Nanobody mutations at the interface with a putative nickel-responsive regulator

The site on this putative nickel-responsive regulator posed a mixed chemical problem. A strand offered backbone groups for hydrogen bonding, while the nearby helix and loop set hydrophobic side chains among acidic ones. A binder had to cover nonpolar surface without stranding polar groups away from water.

The target sequence: MSCLWKDIKPADTNILPMGKIIRAGVSFPEELLKSFDEIVEELNLGSRSRGIQEAMRTFISLNAWRLPGNQELAGAILIHYSHEERGLDERLIDVQHEFLDIIPSMMHIHLSEDSCLQIIVVRGKASRVRELIKELRRVGKLKQLNHLLIPTY

The starting nanobody (VHH): ELQLVESGGGLVQAGGSLTVSCAASGRGGRIVFMGWSRQAPGKERELVAGIDDRGRTLYADSVKGRFTISRDNAKNTLYLQMNSLKPEDTAMYYCAALVAYDLGPGTKLFRFYWGQGTQVTVSG

Co-folded model of the target and the binder:
Amino acid sequence: MSCLWKDIKPADTNILPMGKIIRAGVSFPEELLKSFDEIVEELNLGSRSRGIQEAMRTFISLNAWRLPGNQELAGAILIHYSHEERGLDERLIDVQHEFLDIIPSMMHIHLSEDSCLQIIVVRGKASRVRELIKELRRVGKLKQLNHLLIPTY
Amino acid sequence: ELQLVESGGGLVQAGGSLTVSCAASGRGGRIVFMGWSRQAPGKERELVAGIDDRGRTLYADSVKGRFTISRDNAKNTLYLQMNSLKPEDTAMYYCAALVAYDLGPGTKLFRFYWGQGTQVTVSG
């Protein structure tokens, strides 16, 4: 057995055509940029400019759910919310009933007397995942909704 | 783990009626929702009807007024009465259940379970 998994070439190849270089000015909150630069250094990405390019590529990849609706995605949606809004738990679950075709499971965690976290596992087409996220945001006041979704070519 | 077994599928003429049923067996959690989804060839699976542990029902627009979901708690069996069947209702019908498990302080896991399906074919 020469390989347990497929041989995966390093990602440091020119996968995309080299395009025109554009220079633009940007501004950042000081603490955000400080934290970013520390990660660039820890990951040995070479420069702030290179780090930003990698961050942009990562952001585009993780938001692939915004691409054409037939792209298969997998991952998780995290919802942090307060118990103070009556019926919010039930409304969040009711939305998920409409999307049972893409939700194999969900974990509900009581974080404190006043707050809960739901971790919703998803697998399905980007159009369905996008609709689910939209409907979850419409349920009520959430403290946060985050997601980590990857394409499953 | 929970097992779901559908039955009652078959061939029926357009305009006819059919009841499909789903027997739930096994223990390990609380069933908080049961429903029927269907999948026609080349199409996405779609929720057709559902019923929760309080008896609230929901229906897809395409079946409202024609289909009735019900649950017999004594037999732990879910039913779908399908009336005025159309060729477009031809599909594999899957029973689904959402089960809640307590995993410890403040932590619950909700899992969907599926049956193997029963075929409904409407000729017409």
């Amino acid at each position: 057995m020469s390989c347990l998994w497929k041989d995966i070439k390093p990602a440091d190849t020119n996968i995309l055509p080299m395009g025109k270089i554009i220079r633009a000015g940007v501004s950042f909150p000081e603490e955000l940029l400080k934290s970013f630069d520390e990660i660039v250094e820890e990951l040995n990405l070479g420069s702030r400019s290179r780090g930003i390019q990698e961050a942009m590529r990562t952001f585009i990849s993780l938001n692939a759910w915004r691409l054409p609706g037939n792209q298969e995605l997998a991952g998780a949606i995290l919802i942090h919310y307060s118990h103070e809004e009556r019926g919010l738990d039930e409304r969040l679950i009711d939305v998920q009933h409409e999307f049972l075709d893409i939700i194999p499971s969900m974990m509900h965690i009581h974080l404190s007397e006043d707050s809960c976290l739901q971790i919703i596992v998803v697998r399905g087409k980007a159009s369905r995942v996008r609709e689910l996220i939209k409907e979850l945001r419409r349920v009520g006041k959430l403290k946060q909704l985050n997601h980590l979704l990857i394409p499953t070519y | 783990e929970l097992q779901l077994v559908e039955s009652g599928g078959g061939l029926v003429q357009a305009g006819g009626s059919l009841t499909v049923s789903c027997a739930a067996s096994g223990r390990g959690g609380r069933i908080v929702f049961m429903g029927w989804s269907r999948q026609a060839p080349g199409k996405e699976r779609e929720l057709v009807a559902g019923i929760d542990d309080r008896g609230r029902t929901l229906y897809a627009d395409s079946v409202k007024g024609r289909f009735t979901i019900s649950r017999d708690n004594a037999k732990n069996t879910l039913y779908l009465q399908m009336n005025s069947l159309k060729p477009e209702d031809t599909a594999m019908y899957y029973c689904a259940a959402l089960v809640a498990y307590d995993l410890g302080p403040g932590t619950k896991l909700f899992r969907f379970y599926w049956g193997q399906g029963t075929q409904v074919t409407v000729s017409g």

Residues are numbered sequentially along each chain, not by an antibody scheme. All structures and effects on binding were computational judgments of a predicted interface, not measurements. Each mutant was made from, and compared with, the parent sequence, meaning the best design up to that point.

Mutant 1. T107H changed a threonine in the binder's CDR3 loop that rested against target M107. The modelled interface deteriorated, and the nanobody could not be placed reliably. Because the flanking binder residues had hydrogen-bonded to the target strand, a bulkier side chain between them may have disturbed that pairing.

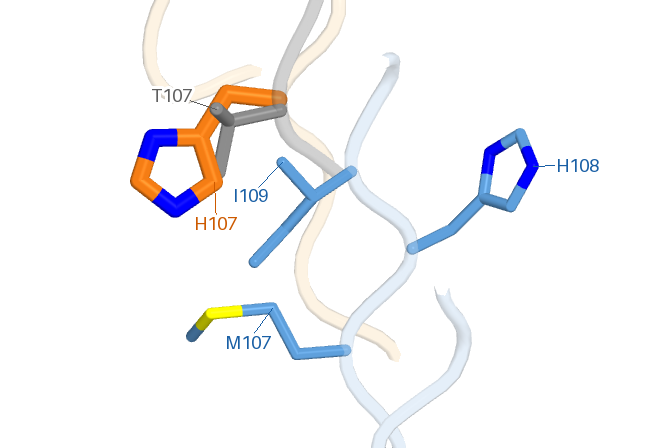
T107H is shown with the old side chain in gray, the new one in orange, and target M107, H108 and I109 in blue. Each close-up shows one of several predicted models, with close polar atoms joined by dashes; the text follows the consensus of the predictions, so the two can differ.

Mutant 2. In CDR1, F33T replaced a phenylalanine that lay against H97 of the target helix. This mutation also made the modelled interface deteriorate, leaving no trustworthy binding geometry. A short, polar threonine probably could not cover the histidine as an aromatic ring did.

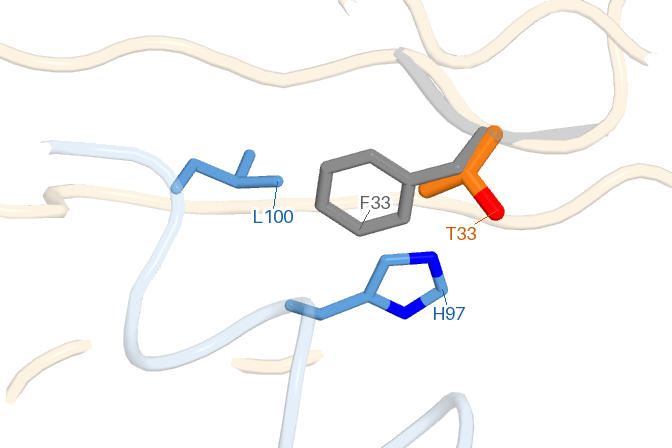
F33T is shown beside target H97 and L100.

Mutant 3. G106F and T107F altered adjacent CDR3 residues: the glycine shared a backbone hydrogen bond with target H110, and the threonine touched target M107. The modelled interface deteriorated. No dependable arrangement emerged, so crowding by the rings and loss of glycine's flexibility were only possible explanations, and neither mutation could be blamed alone.

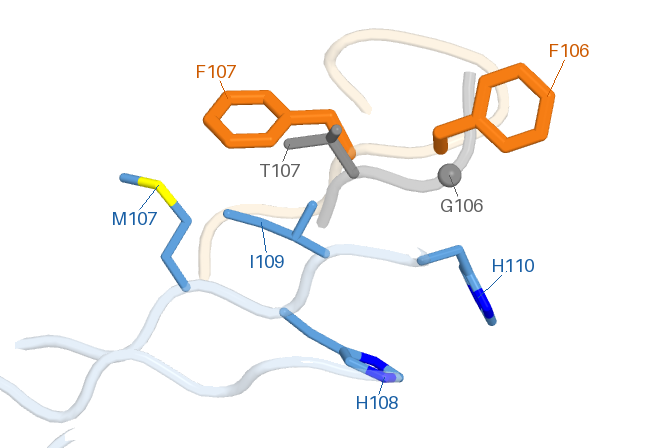
G106F and T107F appear with target M107 through H110.

Mutant 4. F110G removed a CDR3 ring that contacted target I93, M106 and H108, at a position whose backbone bonded to that of M106. The modelled interface held roughly steady, and the parent sequence was kept. Glycine lost the packing but preserved the hydrogen bond, suggesting that the ring added little in this background.

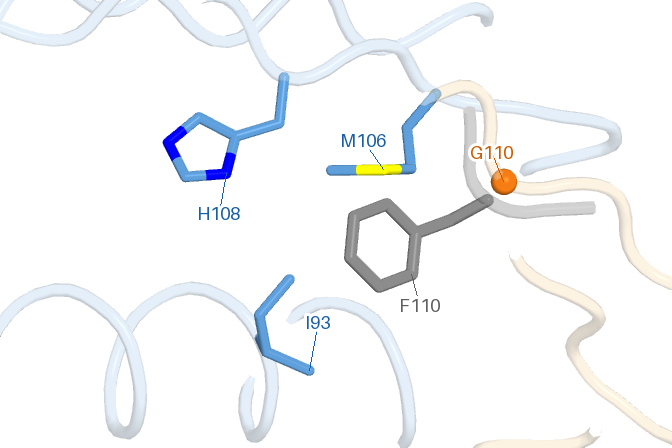
F110G is drawn with target I93, M106 and H108.

Mutant 5. F33M exchanged the ring lying on target H97 for a flexible, nonpolar chain. The result was a poorer modelled interface, with the nanobody's placement uncertain. Taken with F33T, this implied that the flat shape of phenylalanine mattered, beyond its hydrophobicity.

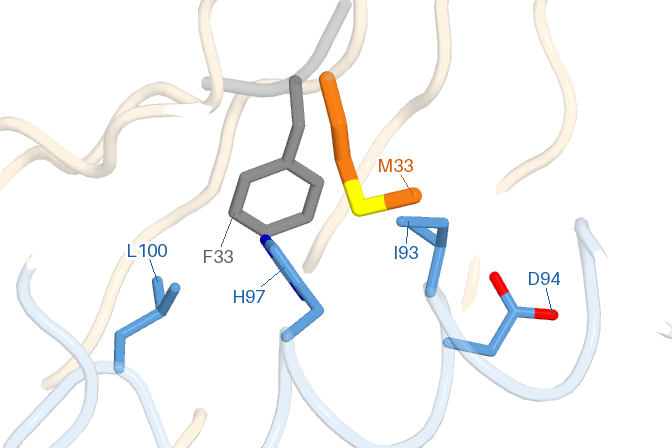
F33M appears among target I93, D94, H97 and L100.

Mutant 6. R56K changed a CDR2 arginine that formed a salt bridge with target D94. The modelled interface deteriorated, although the positive charge remained. Lysine has a shorter reach and fewer hydrogen-bond donors, but there were no reliable new contacts to explain the result.

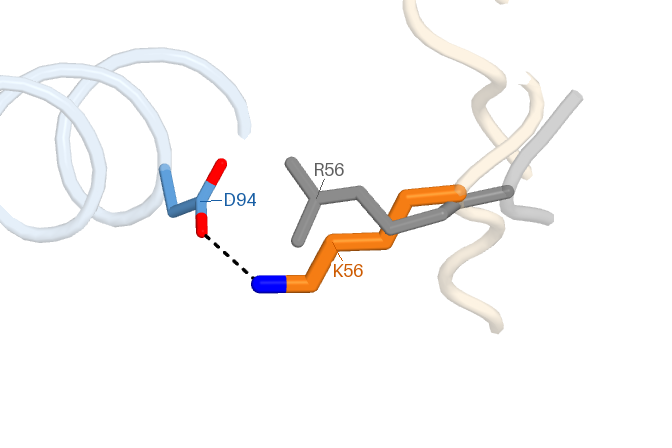
R56K is shown with target D94.

Mutant 7. T107N put an amide in place of the threonine touching target M107. Again the modelled interface deteriorated, and no convincing complex was obtained. Asparagine and histidine both lack threonine's methyl group and strand-favoring beta branch, a likelier common explanation than size alone.

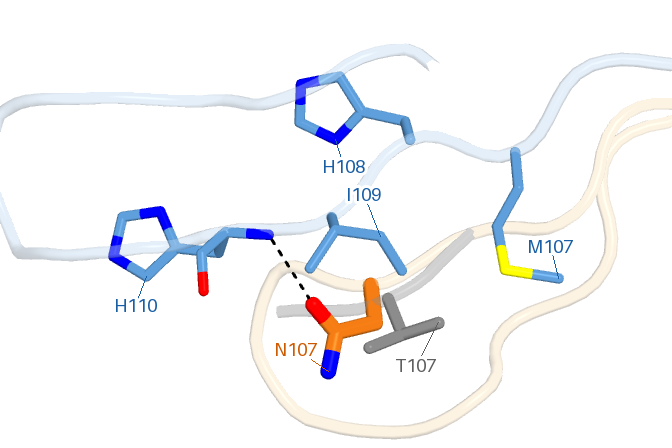
T107N is drawn alongside target M107 through H110.

Mutant 8. F112P replaced a CDR3 phenylalanine that touched target loop residues L100 and I103 and made a backbone hydrogen bond with target P104. The modelled interface improved greatly, and this mutant became the parent sequence. Proline, having no backbone NH, gave up that bond and nestled against target L100 and P104. Elsewhere, binder E44 reached target R128 and binder W114 reached target D101, while binder F110 left target I93. Proline's rigidity plausibly held CDR3 in a shape suited to the target loop.

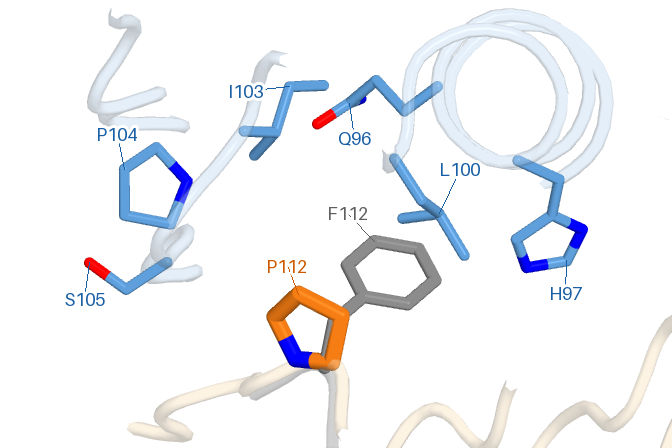
F112P is shown with nearby target residues, including L100, I103 and P104.

Mutant 9. P112I substituted a branched side chain for the proline resting on target L100 and P104. The modelled interface deteriorated. Isoleucine kept those contacts and restored the backbone bond to P104, but the framework contacts with target R128 and D101 disappeared. Backbone shape therefore seemed to count for more here than the hydrogen bond.

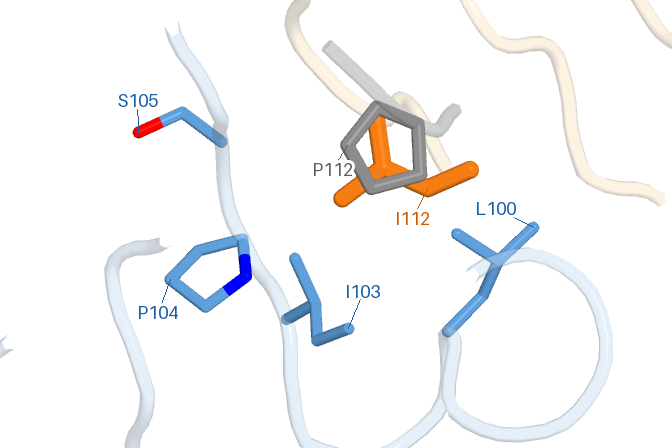
P112I appears with target L100, I103, P104 and S105.

Mutant 10. R54H altered the CDR2 arginine paired with target E90. The modelled interface was about as good as before, so the parent sequence stood. Histidine found no lasting partner, and binder E44 came near the like charge of target D101. The lost salt bridge had apparently contributed little, as is common when water competes for charged groups.

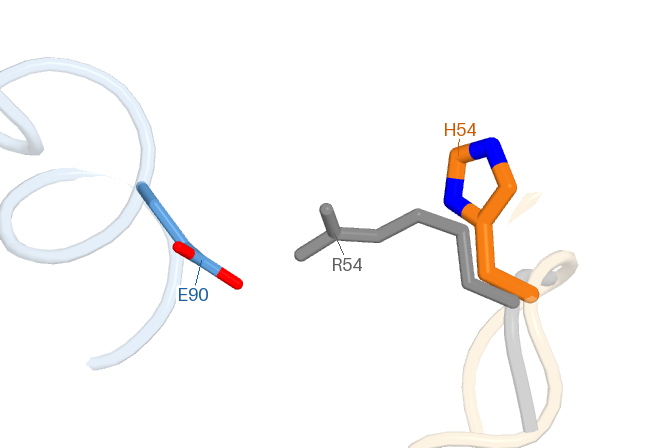
R54H is drawn with target E90.

Mutant 11. F110V shortened the side chain that now lay on target M106 and H108. With this mutation, the modelled interface deteriorated. Valine retained the packing and backbone bond with M106 but missed H108. Binder L98 gained contact with target L100, while target D101 lost binder W114 and acquired the acidic binder E44 as a neighbor. Since glycine had been tolerated earlier, the ring may have mattered more once binder P112 was present.

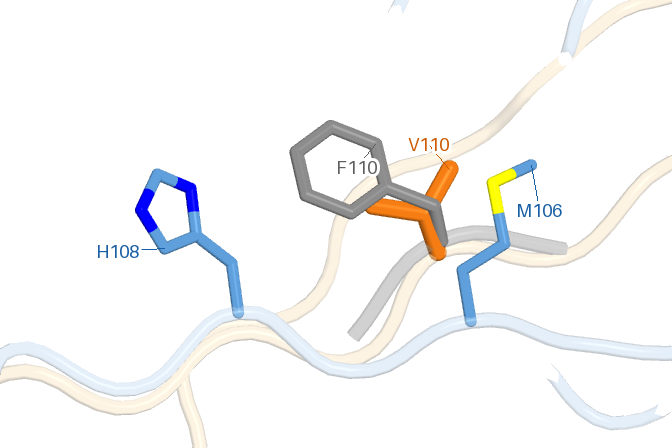
F110V is shown next to target M106 and H108.

Mutant 12. L98Y enlarged a CDR3 leucine that touched target M106. The modelled interface improved, and the mutation entered the parent sequence. Tyrosine lay against target I93, Q96 and L100 and hydrogen-bonded to Q96; a ring with a polar tip probably suited this mixed patch. Binder L103 also met target M107, and binder F110 regained target I93. These gains seemed to outweigh binder D52 approaching the like charge of target D94 and binder E44 leaving target R128.

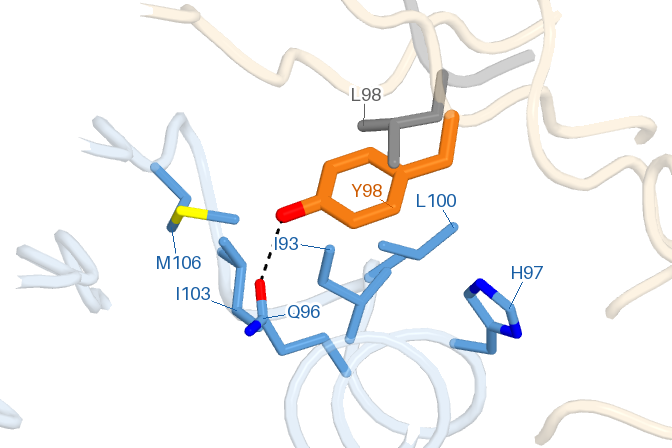
L98Y appears with surrounding target residues, including I93, Q96, L100 and M106.

Mutant 13. R56N changed the arginine bridging to target D94, and K108T changed a CDR3 lysine whose backbone bonded to that of target H108. The modelled interface neither improved nor deteriorated appreciably, and the pair was not retained. Threonine kept the backbone bond. Asparagine made no persistent contact, but binder R54 took up a salt bridge with D94. That compensation might explain the contrast with R56K, although the backgrounds also differed.

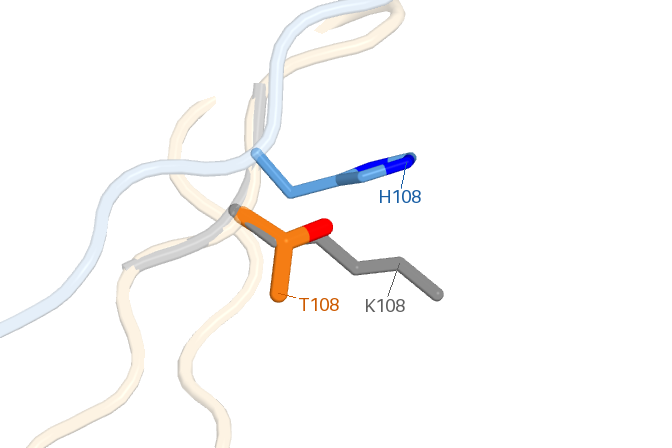
K108T is shown with target H108.

Mutant 14. L58K replaced a CDR2 leucine with no regular target partner, while F110Y added a hydroxyl to the ring on target I93, M106 and H108. Together they improved the modelled interface, and both joined the parent sequence. Lysine hydrogen-bonded to the backbone of target D94, and tyrosine preserved the earlier packing and backbone bond. A positive charge by the acidic helix could have helped, but the mutations were not tested separately.

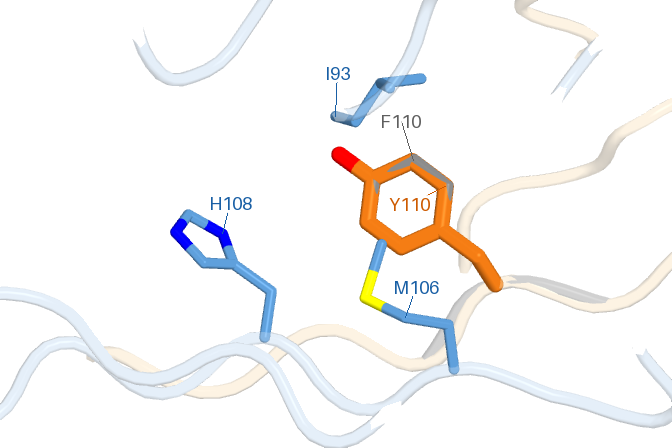
F110Y is drawn among target I93, M106 and H108.

Mutant 15. L109A trimmed a CDR3 leucine that only grazed target S105, M106 and M107, and Y110L removed the ring covering target I93, M106 and H108. The modelled interface deteriorated. Alanine still brushed M106 and M107, and the new leucine held I93 and M106 but lost H108. Binder K108 now leaned on that histidine, and binder D52 neared the acidic target E90. The missing ring was a plausible cause, though the alanine could have contributed.

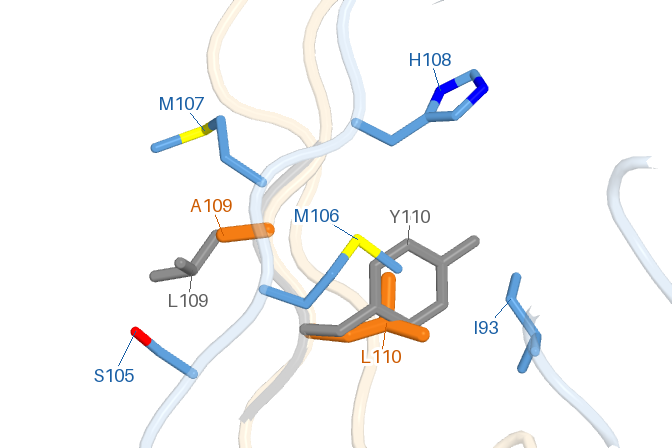
L109A and Y110L appear with target I93 and S105 through H108.

Mutant 16. F33Y added a hydroxyl to the ring now touching target H97 and L100, and Y110W enlarged the ring on target I93, M106 and H108. The combination gave a poorer modelled interface. Binder Y33 kept its position's contacts, whereas W110 retained I93 and M106 but lost H108. That loss echoed the valine and leucine mutants and suggested a poorer fit, although an effect of F33Y could not be excluded.

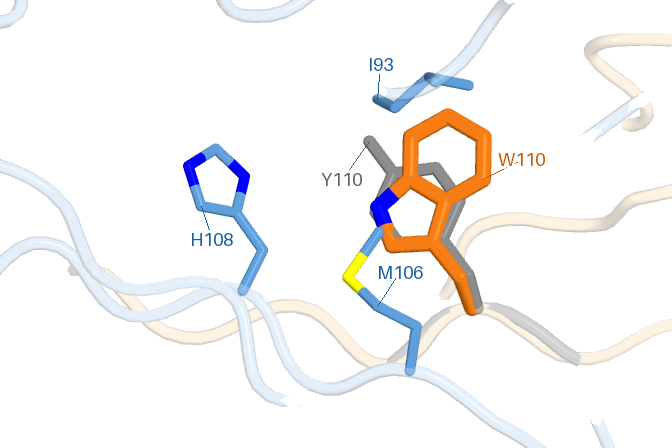
Y110W is shown with target I93, M106 and H108.

The best design overall was mutant 14, carrying L58K, L98Y, F110Y and F112P. Its modelled interface was confidently predicted and greatly improved over the start.

Its sequence: ELQLVESGGGLVQAGGSLTVSCAASGRGGRIVFMGWSRQAPGKERELVAGIDDRGRTKYADSVKGRFTISRDNAKNTLYLQMNSLKPEDTAMYYCAAYVAYDLGPGTKLYRPYWGQGTQVTVSG

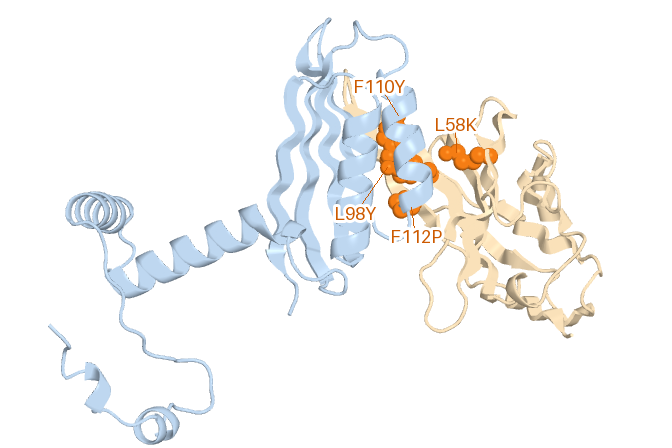
The final complex has the target in pale blue, the binder in pale orange, and side chains that differ from the start as orange spheres.

For this target, the predictions favored a CDR3 that paired backbone to backbone with the strand, binder positions 106, 108 and 110 meeting target H110, H108 and M106. Around that pairing, they preferred threonine at binder 107, proline at 112 against the target loop, and tyrosine at 98 across the partly polar helix surface. With the proline present, phenylalanine or tyrosine at binder 110 did best, each reaching target H108. Along the helix, they favored binder F33 on target H97 and basic CDR2 residues near target D94, while the salt bridge to target E90 appeared dispensable.

The predictions argued against threonine or methionine at binder 33, histidine or asparagine at 107, lysine at 56, valine at 110, and bulky hydrophobic replacements for P112. Phenylalanines at binder 106 and 107, and leucine or tryptophan at 110, also looked worth avoiding, though that evidence came only from paired mutations.